The target was a carrier domain-containing protein from Eubacteriales.

Target sequence: MIEQIEKNEKLDVVENEVKKAIEANLDMLYSDIRPDLDLSSINIDSMSFIKICASLETTFNFIFDDEMLAISSFKTLEDFISYVKSRAQI

Starting nanobody, numbered sequentially rather than by an antibody scheme: QVQLVEYGGGSVQAGGYLRLSCVASGSTISNFFFGWYRQAPGKERELVASITPSGYTKYADSVKGRFTISRDNAKNTVYLQMNSLKPEDTAVYYCAAVDLSNPEDDYWGQGTQVTVSS

Folding the sequences together gives this model.
């Protein structure tokens, strides 16, 4: 029970940190950062996306696969968050 | 302080070639992501090519098969080989980078003019 609660809290942290990184590097309102956001529909500059990825690498101590350093590798924000959760060591 | 300086711009006839260099100072570049951007008069700046620390490259559709990005970490330099140049390639070309170890900052060169005449 306690171990499951702690794991759930760490997974919530991943989602929050991804949203914060997006807010810090993109001109988006918090209300627009929803799990079903279609990432192919927003015109994200590649440098802005790389900064988001690198920030998450530092925060969660992992390295993105090279092919995942492109927004086109993800359909929705939920897909991106799921990838980060799978790589974060929590 | 990391600084980027572009070299190799100039004027060339259509069908010609140029090689741009982006020389970094103030840090090694082994963990840097690099991009070449271009901006023509009255147009938005666009990504042309990018390269990851491990050498994985991507290109804009408009330059695929004609342009090649490469890096030489020992020389702190990134290159853009531009072949089969067209008048529509005329622009100011910028080198840009993010240090993946310190991603809060990005770095930009001051740009180099490329002019392709018909």
């Amino acid at each position: 029970m306690i171990e499951q609660i702690e794991k759930n809290e760490k997974l919530d942290v991943v989602e929050n940190e991804v949203k914060k990184a997006i807010e810090a590097n993109l001109d988006m309102l918090y209300s627009d950062i929803r799990p079903d956001l279609d990432l192919s529909s927003i015109n994200i500059d590649s440098m802005s996306f790389i900064k988001i990825c690198a920030s998450l690498e530092t925060t969660f101590n992992f390295i993105f696969d090279d092919e995942m350093l492109a927004i086109s590798s993800f359909k929705t924000l939920e897909d991106f968050i799921s990838y980060v959760k799978s790589r974060a060591q929590i | 302080q990391v600084q980027l300086v572009e070299y190799g711009g100039g004027s060339v006839q259509a069908g010609g070639y140029l090689r741009l260099s982006c020389v970094a100072s103030g840090s090694t570049i082994s963990n840097f992501f690099f991009g070449w951007y271009r901006q023509a008069p009255g147009k938005e700046r666009e990504l042309v090519a990018s390269i990851t620390p491990s050498g994985y490259t991507k290109y804009a559709d408009s330059v695929k098969g004609r342009f090649t990005i490469s890096r030489d970490n020992a020389k702190n330099t990134v290159y853009l080989q531009m072949n089969s140049l067209k008048p529509e390639d005329t622009a100011v070309y910028y080198c840009a980078a993010v240090d993946l170890s310190n991603p809060e900052d990005d770095y930009w060169g001051q740009g180099t003019q490329v002019t392709v005449s018909s």

All structures and effects described here were computed, and remain plausible predictions that no measurement has verified.

## Variant 1: Lys58Asp and Val98Phe

Combining Lys58Asp in the nanobody's CDR2 with Val98Phe in CDR3 gave a predicted loss in binding. Neither this variant nor the starting design could be placed reliably on the target, so contacts offered no explanation. The starting design remained the reference, the best design so far.

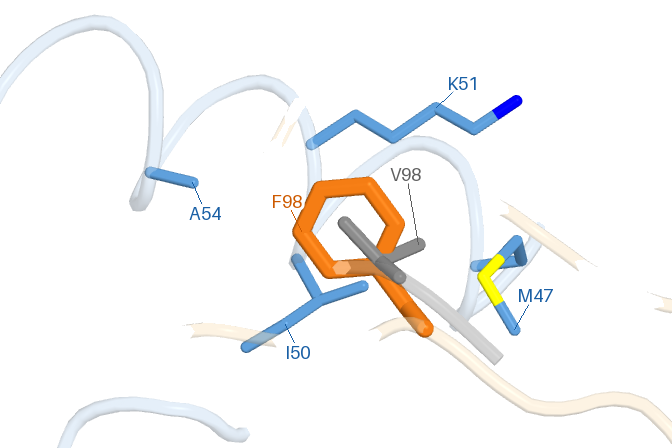
Val98Phe beside target Met47, Ile50, Lys51 and Ala54, with the old side chain gray, the new one orange and the target's residues blue. Only one of the repeated predictions is pictured each time, with dashes for its possible hydrogen bonds; the text goes by what most predictions agree on, which may be fewer bonds.

## Variant 2: Tyr56Arg and Leu100Arg

Tyr56Arg in CDR2 and Leu100Arg in CDR3 were together predicted to improve binding greatly. The nanobody now took up a defined position, with Arg56 against target Glu67 and Arg100 forming a salt bridge to target Glu57. Positive charge plausibly suited these acidic helical sites, although the mutations' separate shares were unknown. Both entered the new reference.

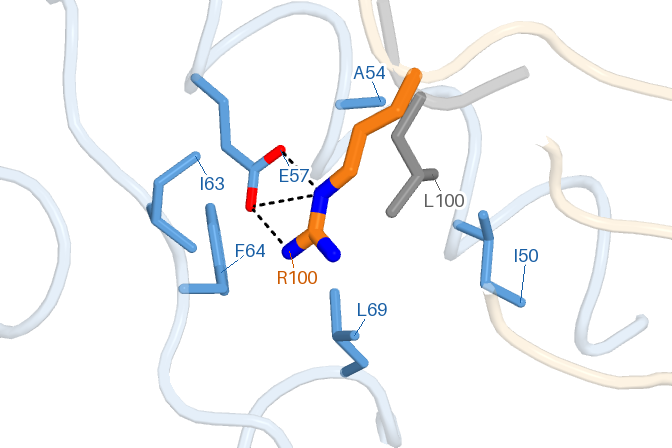
Leu100Arg with target Ile50, Ala54, Glu57, Ile63, Phe64 and Leu69.

## Variant 3: Phe33Asp and Ser54Pro

A large predicted loss followed Phe33Asp in CDR1 and Ser54Pro in CDR2, and no reliable binding mode remained. In the reference, Phe33 lay against target Met47, Ile50 and Leu69, while Ser54 hydrogen-bonded to target Asp66. Aspartate brought charge to a hydrophobic patch and proline removed the hydroxyl donor; either could have been responsible.

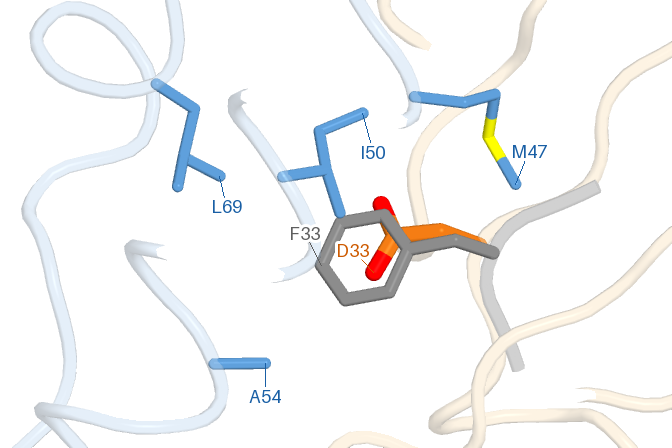
Phe33Asp with target Met47, Ile50, Ala54 and Leu69.

## Variant 4: Val98Ile

The CDR3 mutation Val98Ile produced a predicted gain. Like valine, isoleucine touched target Met47 and Lys51, and its extra carbon probably filled the space there better. Elsewhere, nanobody Ser50 gained a hydrogen bond to target Ser46, and Arg56 reached target Asp66. This variant became the reference.

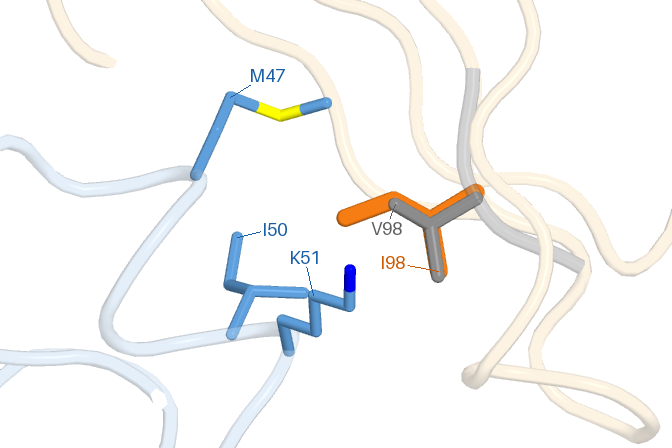
Val98Ile with target Met47, Ile50 and Lys51.

## Variant 5: Phe33Tyr and Arg56Ser

Phe33Tyr with Arg56Ser was predicted to impair binding severely. Tyr33 kept target Ile50 but lost Met47 and Leu69, and Ser56 kept target Asp66 but lost Glu67. Although nanobody Ile98 reached target Ile50, framework Leu47 left target Asp45 and Met47, and the hydrogen bond from nanobody Ser50 disappeared. The added hydroxyl may have disturbed the hydrophobic patch, but the loss of charge confounded that reading.

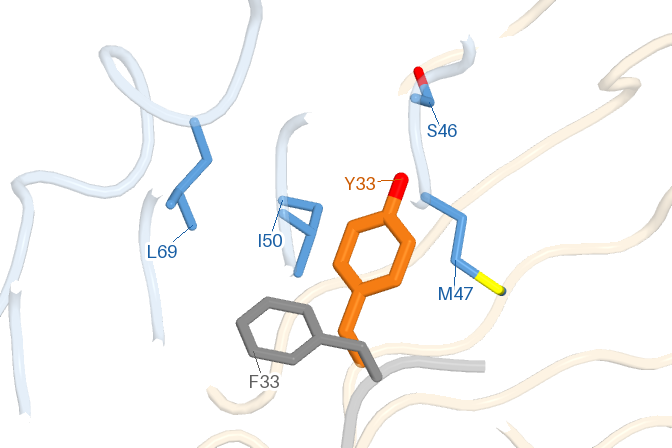
Phe33Tyr with target Ser46, Met47, Ile50 and Leu69.

## Variant 6: Arg100Lys and Pro103Ala

Two CDR3 mutations, Arg100Lys and Pro103Ala, led to a large predicted loss and left the complex poorly defined. Arg100 had paired with target Glu57, and Pro103 had rested on target Ala54 and Ser55. Lysine retained the charge without arginine's broad guanidinium group, while alanine offered less surface and rigidity than proline. Their effects could not be separated.

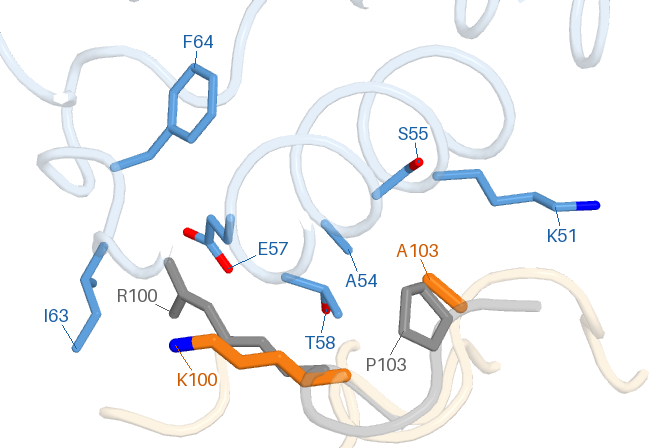
Arg100Lys and Pro103Ala with target Lys51, Ala54, Ser55, Glu57, Thr58, Ile63 and Phe64.

## Variant 7: Arg100Tyr

On its own, Arg100Tyr was predicted to weaken binding sharply. Tyrosine could not replace the salt bridge to target Glu57, and the nanobody no longer docked convincingly. This single mutation suggested that the charged pair anchored the interface and that bulk was no substitute.

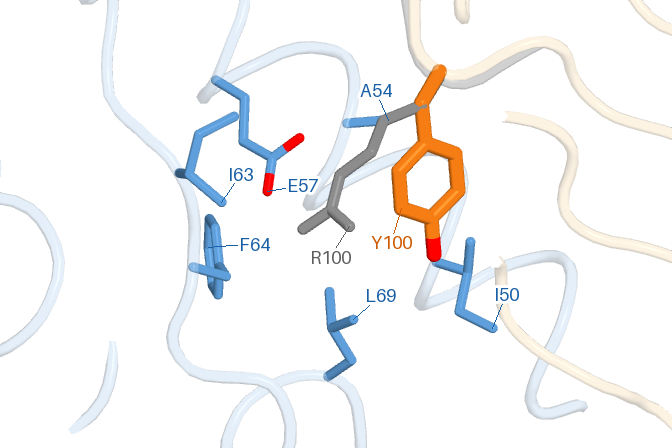
Arg100Tyr, laid onto the earlier design's pose, with target Ile50, Ala54, Glu57, Ile63, Phe64 and Leu69.

## Variant 8: Phe33Tyr and Ser50Met

Pairing Phe33Tyr with Ser50Met in CDR2 brought a large predicted loss. Tyr33 held target Ile50 and Leu69 but not Met47. Nanobody Met50 touched target Met47 and Ile50, giving up serine's hydrogen bond to target Ser46. Nanobody Arg100 added packing against target Glu57, while Leu47 left target Asp45. Two larger side chains may have crowded the same patch.

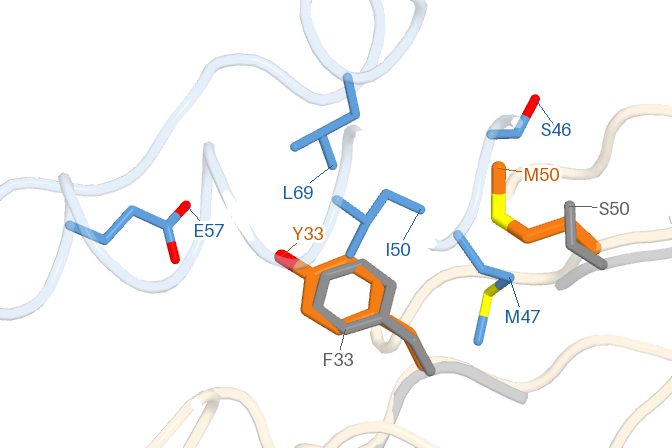
Phe33Tyr and Ser50Met with target Ser46, Met47, Ile50, Glu57 and Leu69.

## Variant 9: Ser54Arg and Arg56Tyr

The CDR2 mutations Ser54Arg and Arg56Tyr were predicted to impair binding. Arg54 touched target Asp66 without serine's hydrogen bond, and Tyr56 kept Asp66 but lost target Glu67. Nanobody Phe33 and Ser50 both withdrew from target Met47, and Ser50 lost its bond to target Ser46. The loop's net charge was unchanged, so the placement of its side chains appeared to matter.

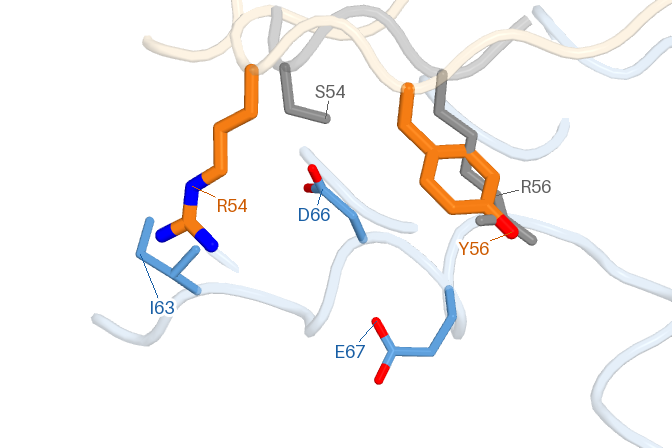
Ser54Arg and Arg56Tyr with target Ile63, Asp66 and Glu67.

## Variant 10: Arg56Ser and Ile98Val

Arg56Ser together with Ile98Val resulted in a predicted loss. Ser56 hydrogen-bonded to target Asp66 but did not reach Glu67, and Val98 still met target Met47 and Lys51. Nanobody Ser50 lost target Ser46 and Met47, and nanobody Leu47 lost target Asp45. Variant 5 had shared Arg56Ser and fared worse, hinting that its Tyr33 was costly.

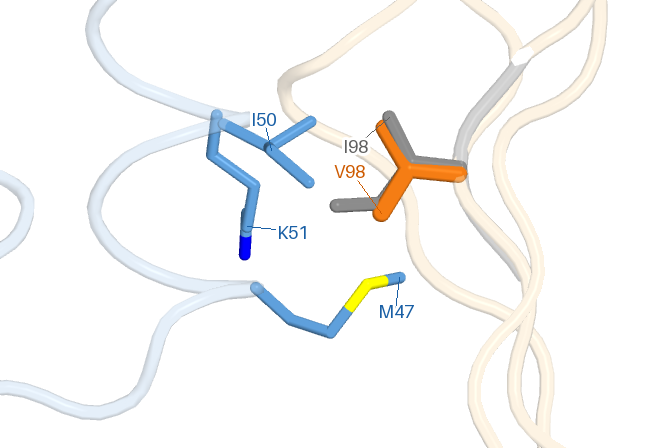
Ile98Val with target Met47, Ile50 and Lys51.

## Variant 11: Phe33Tyr and Arg56Tyr

With Phe33Tyr and Arg56Tyr, the predicted loss was large. Tyr56 preserved contact with target Asp66 and Glu67, though without a charge, whereas Tyr33 retained only target Ile50. Nanobody Leu47 again left target Asp45 and Met47, and the hydrogen bond to target Ser46 broke. Every Tyr33 variant had lost that ring's contact with Met47, suggesting a poorly tolerated hydroxyl, although this mutation was never tested alone.

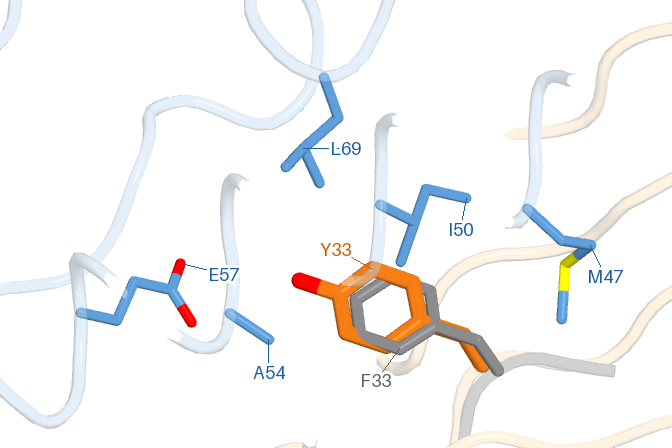
Phe33Tyr with target Met47, Ile50, Ala54, Glu57 and Leu69.

## Variant 12: Lys58Asp and Ile98Phe

Lys58Asp and Ile98Phe were jointly predicted to improve binding. Phe98 kept target Met47 and Lys51 and extended to Ile50 and Ala54, covering more of the helix's nonpolar surface. Asp58 settled against target Ser46, which lysine had only grazed. These additions apparently outweighed the departure of framework Tyr37 from target Asp45 and of Arg56 from target Glu67.

Both mutations were carried into the new reference. The same two residues had brought a predicted loss in variant 1, perhaps because they helped only once the arginines had positioned the nanobody.

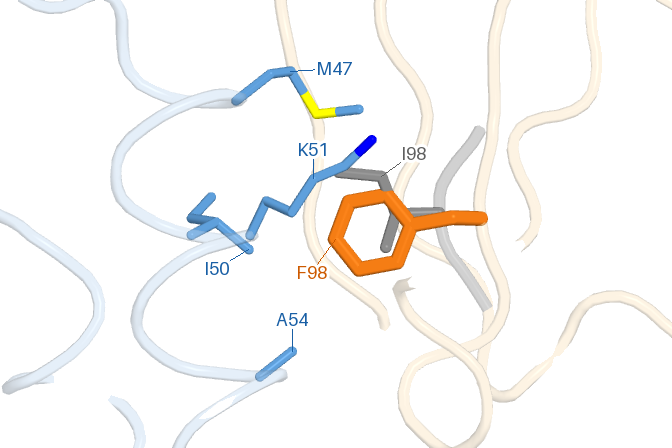
Ile98Phe with target Met47, Ile50, Lys51 and Ala54.

## Variant 13: Phe34Leu and Asp106Phe

A predicted loss accompanied Phe34Leu in CDR1 and Asp106Phe in CDR3. Position 34 remained at the margin of target Met47, while Phe106 exchanged a salt bridge with target Lys51 for packing on Met47 and Lys51. Nanobody Tyr37 regained target Asp45, but Leu47 left target Ser46, Ser54 lost its hydrogen bond to target Asp66, and Arg56 stopped packing there. The added nonpolar contact seemingly did not repay the lost polar ones.

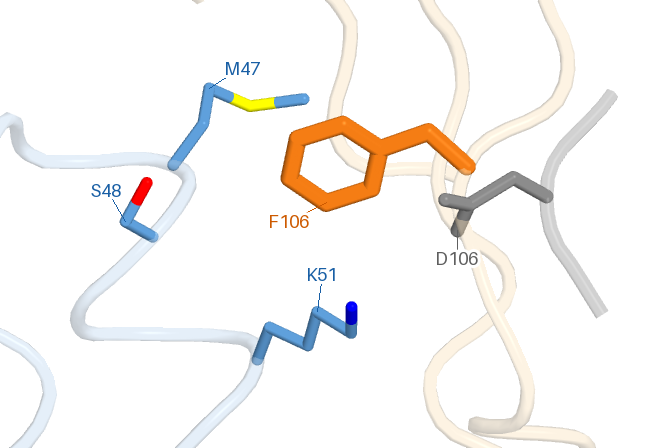
Asp106Phe with target Met47, Ser48 and Lys51.

## Variant 14: Phe33Trp

The single mutation Phe33Trp was predicted to impair binding heavily. Tryptophan kept target Met47 and Ile50 but traded Leu69 for Ser46. Nanobody Leu47 and Ser50 lost target Met47, and Ser50 its hydrogen bond, although Asp106 added packing on target Lys51. The larger ring probably displaced its neighbours, implying that this site selected for size as well as hydrophobicity.

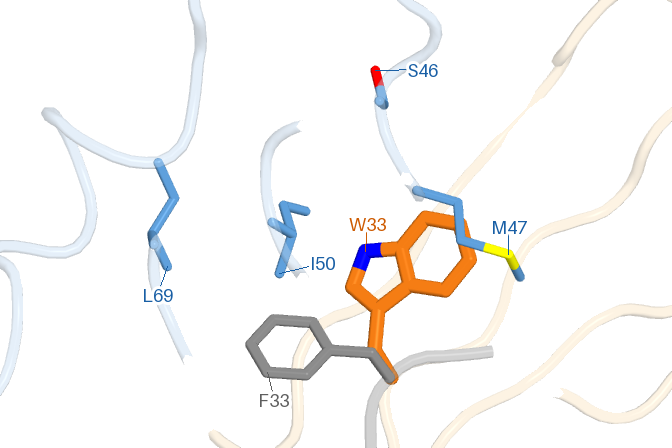
Phe33Trp with target Ser46, Met47, Ile50 and Leu69.

## Variant 15: Gly35Ser

Gly35Ser in CDR1 caused a large predicted loss. Glycine had scarcely reached target Met47; serine pressed against it, and nanobody Phe33 lost its own contact with that residue. The absence of a side chain at position 35 most likely left room for the methionine.

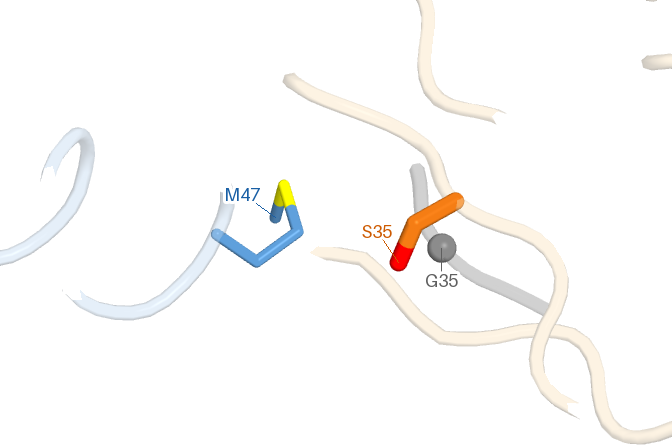
Gly35Ser with target Met47.

## Variant 16: Arg100Leu and Asp106Thr

Predicted binding fell steeply with Arg100Leu and Asp106Thr. These CDR3 mutations removed the salt bridges to target Glu57 and Lys51, respectively, and no dependable arrangement of the complex was found. In light of variant 7, losing the arginine might have sufficed, so the cost of threonine remained unknown.

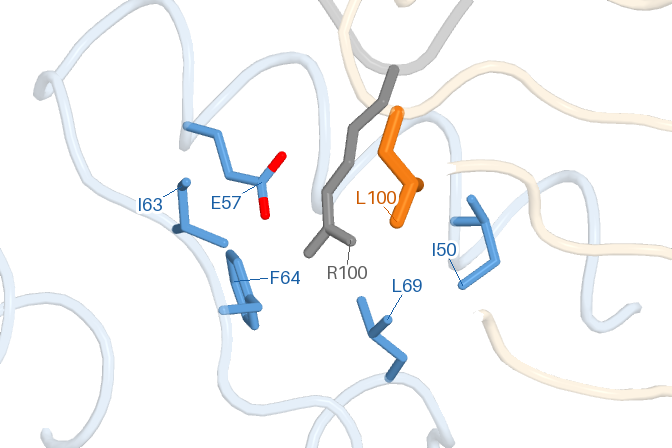
Arg100Leu with target Ile50, Glu57, Ile63, Phe64 and Leu69.

## Variant 17: Asp58Asn and Pro103Gly

Asp58Asn combined with Pro103Gly gave a large predicted loss. Asn58 still touched target Ser46, but Gly103 made no lasting contact where proline had met target Ala54 and Ser55. Nanobody Phe98 also lost target Met47, and Arg56 its packing on target Asp66. Glycine may have loosened CDR3, though the lost charge at position 58 could also have contributed.

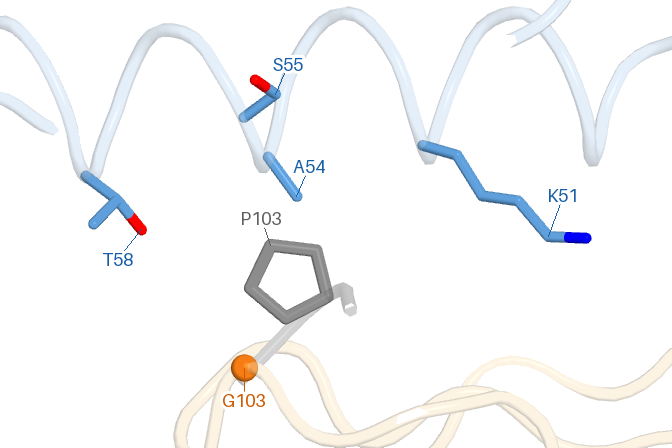
Pro103Gly with target Lys51, Ala54, Ser55 and Thr58.

## Variant 18: Arg56Phe and Phe98Val

Arg56Phe and Phe98Val were predicted to impair binding substantially. Phe56 stayed against target Asp66 but could not form the salt bridge that arginine made in this reference, and Val98 no longer reached target Ile50 or Ala54. Nanobody Tyr37 gained a hydrogen bond to target Asp45, while Ser50 lost its own to target Ser46. Both charge pairing and nonpolar coverage had diminished, and either may explain the result.

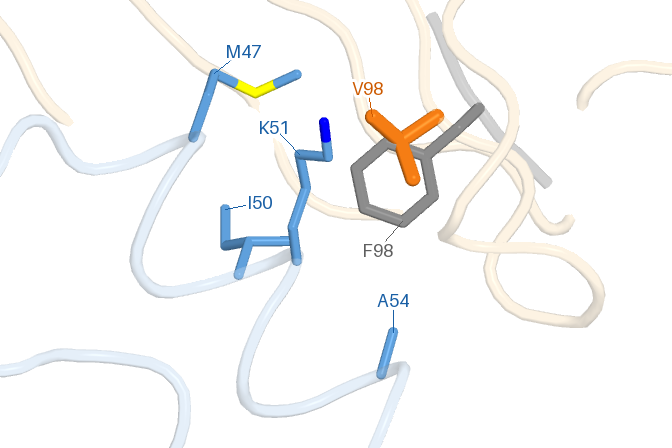
Phe98Val with target Met47, Ile50, Lys51 and Ala54.

## The final design and the target's preferences

The best design overall was variant 12, carrying Tyr56Arg, Lys58Asp, Val98Phe and Leu100Arg. It had a confidently modelled interface and a large predicted gain over the starting nanobody.

Final sequence: QVQLVEYGGGSVQAGGYLRLSCVASGSTISNFFFGWYRQAPGKERELVASITPSGRTDYADSVKGRFTISRDNAKNTVYLQMNSLKPEDTAVYYCAAFDRSNPEDDYWGQGTQVTVSS

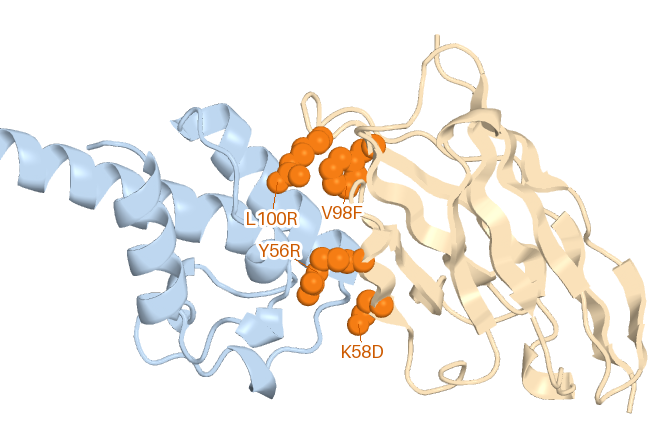
The whole final complex, with the target pale blue, the nanobody pale orange and the side chains that differ from the start as orange spheres.

The predictions favored a closely fitted hydrophobic centre. Nanobody Phe33 covered target Met47, Ile50 and Leu69, and a large nonpolar residue at position 98, phenylalanine in the best design, spanned target Met47, Ile50, Lys51 and Ala54. Framework Tyr37 and Leu47 also met target Met47, for which nanobody Gly35 appeared to leave space, while Pro103 rested on target Ala54 and Ser55.

Around this centre, the predictions favored complementary charges: above all nanobody Arg100 for target Glu57, together with Arg56 for target Asp66 and Asp106 for target Lys51. Small polar residues completed the interface, with nanobody Ser50 and Ser54 hydrogen-bonding to target Ser46 and Asp66, respectively, and Asp58 lying against target Ser46.

The clearest changes to avoid, each predicted to be costly on its own, were tryptophan at nanobody position 33, serine at 35 and tyrosine at 100. On the weaker evidence of paired mutations, the predictions also disfavored polar groups at 33, bulk at 50, uncharged residues at 56 or 106, and replacement of Ser54 or Pro103.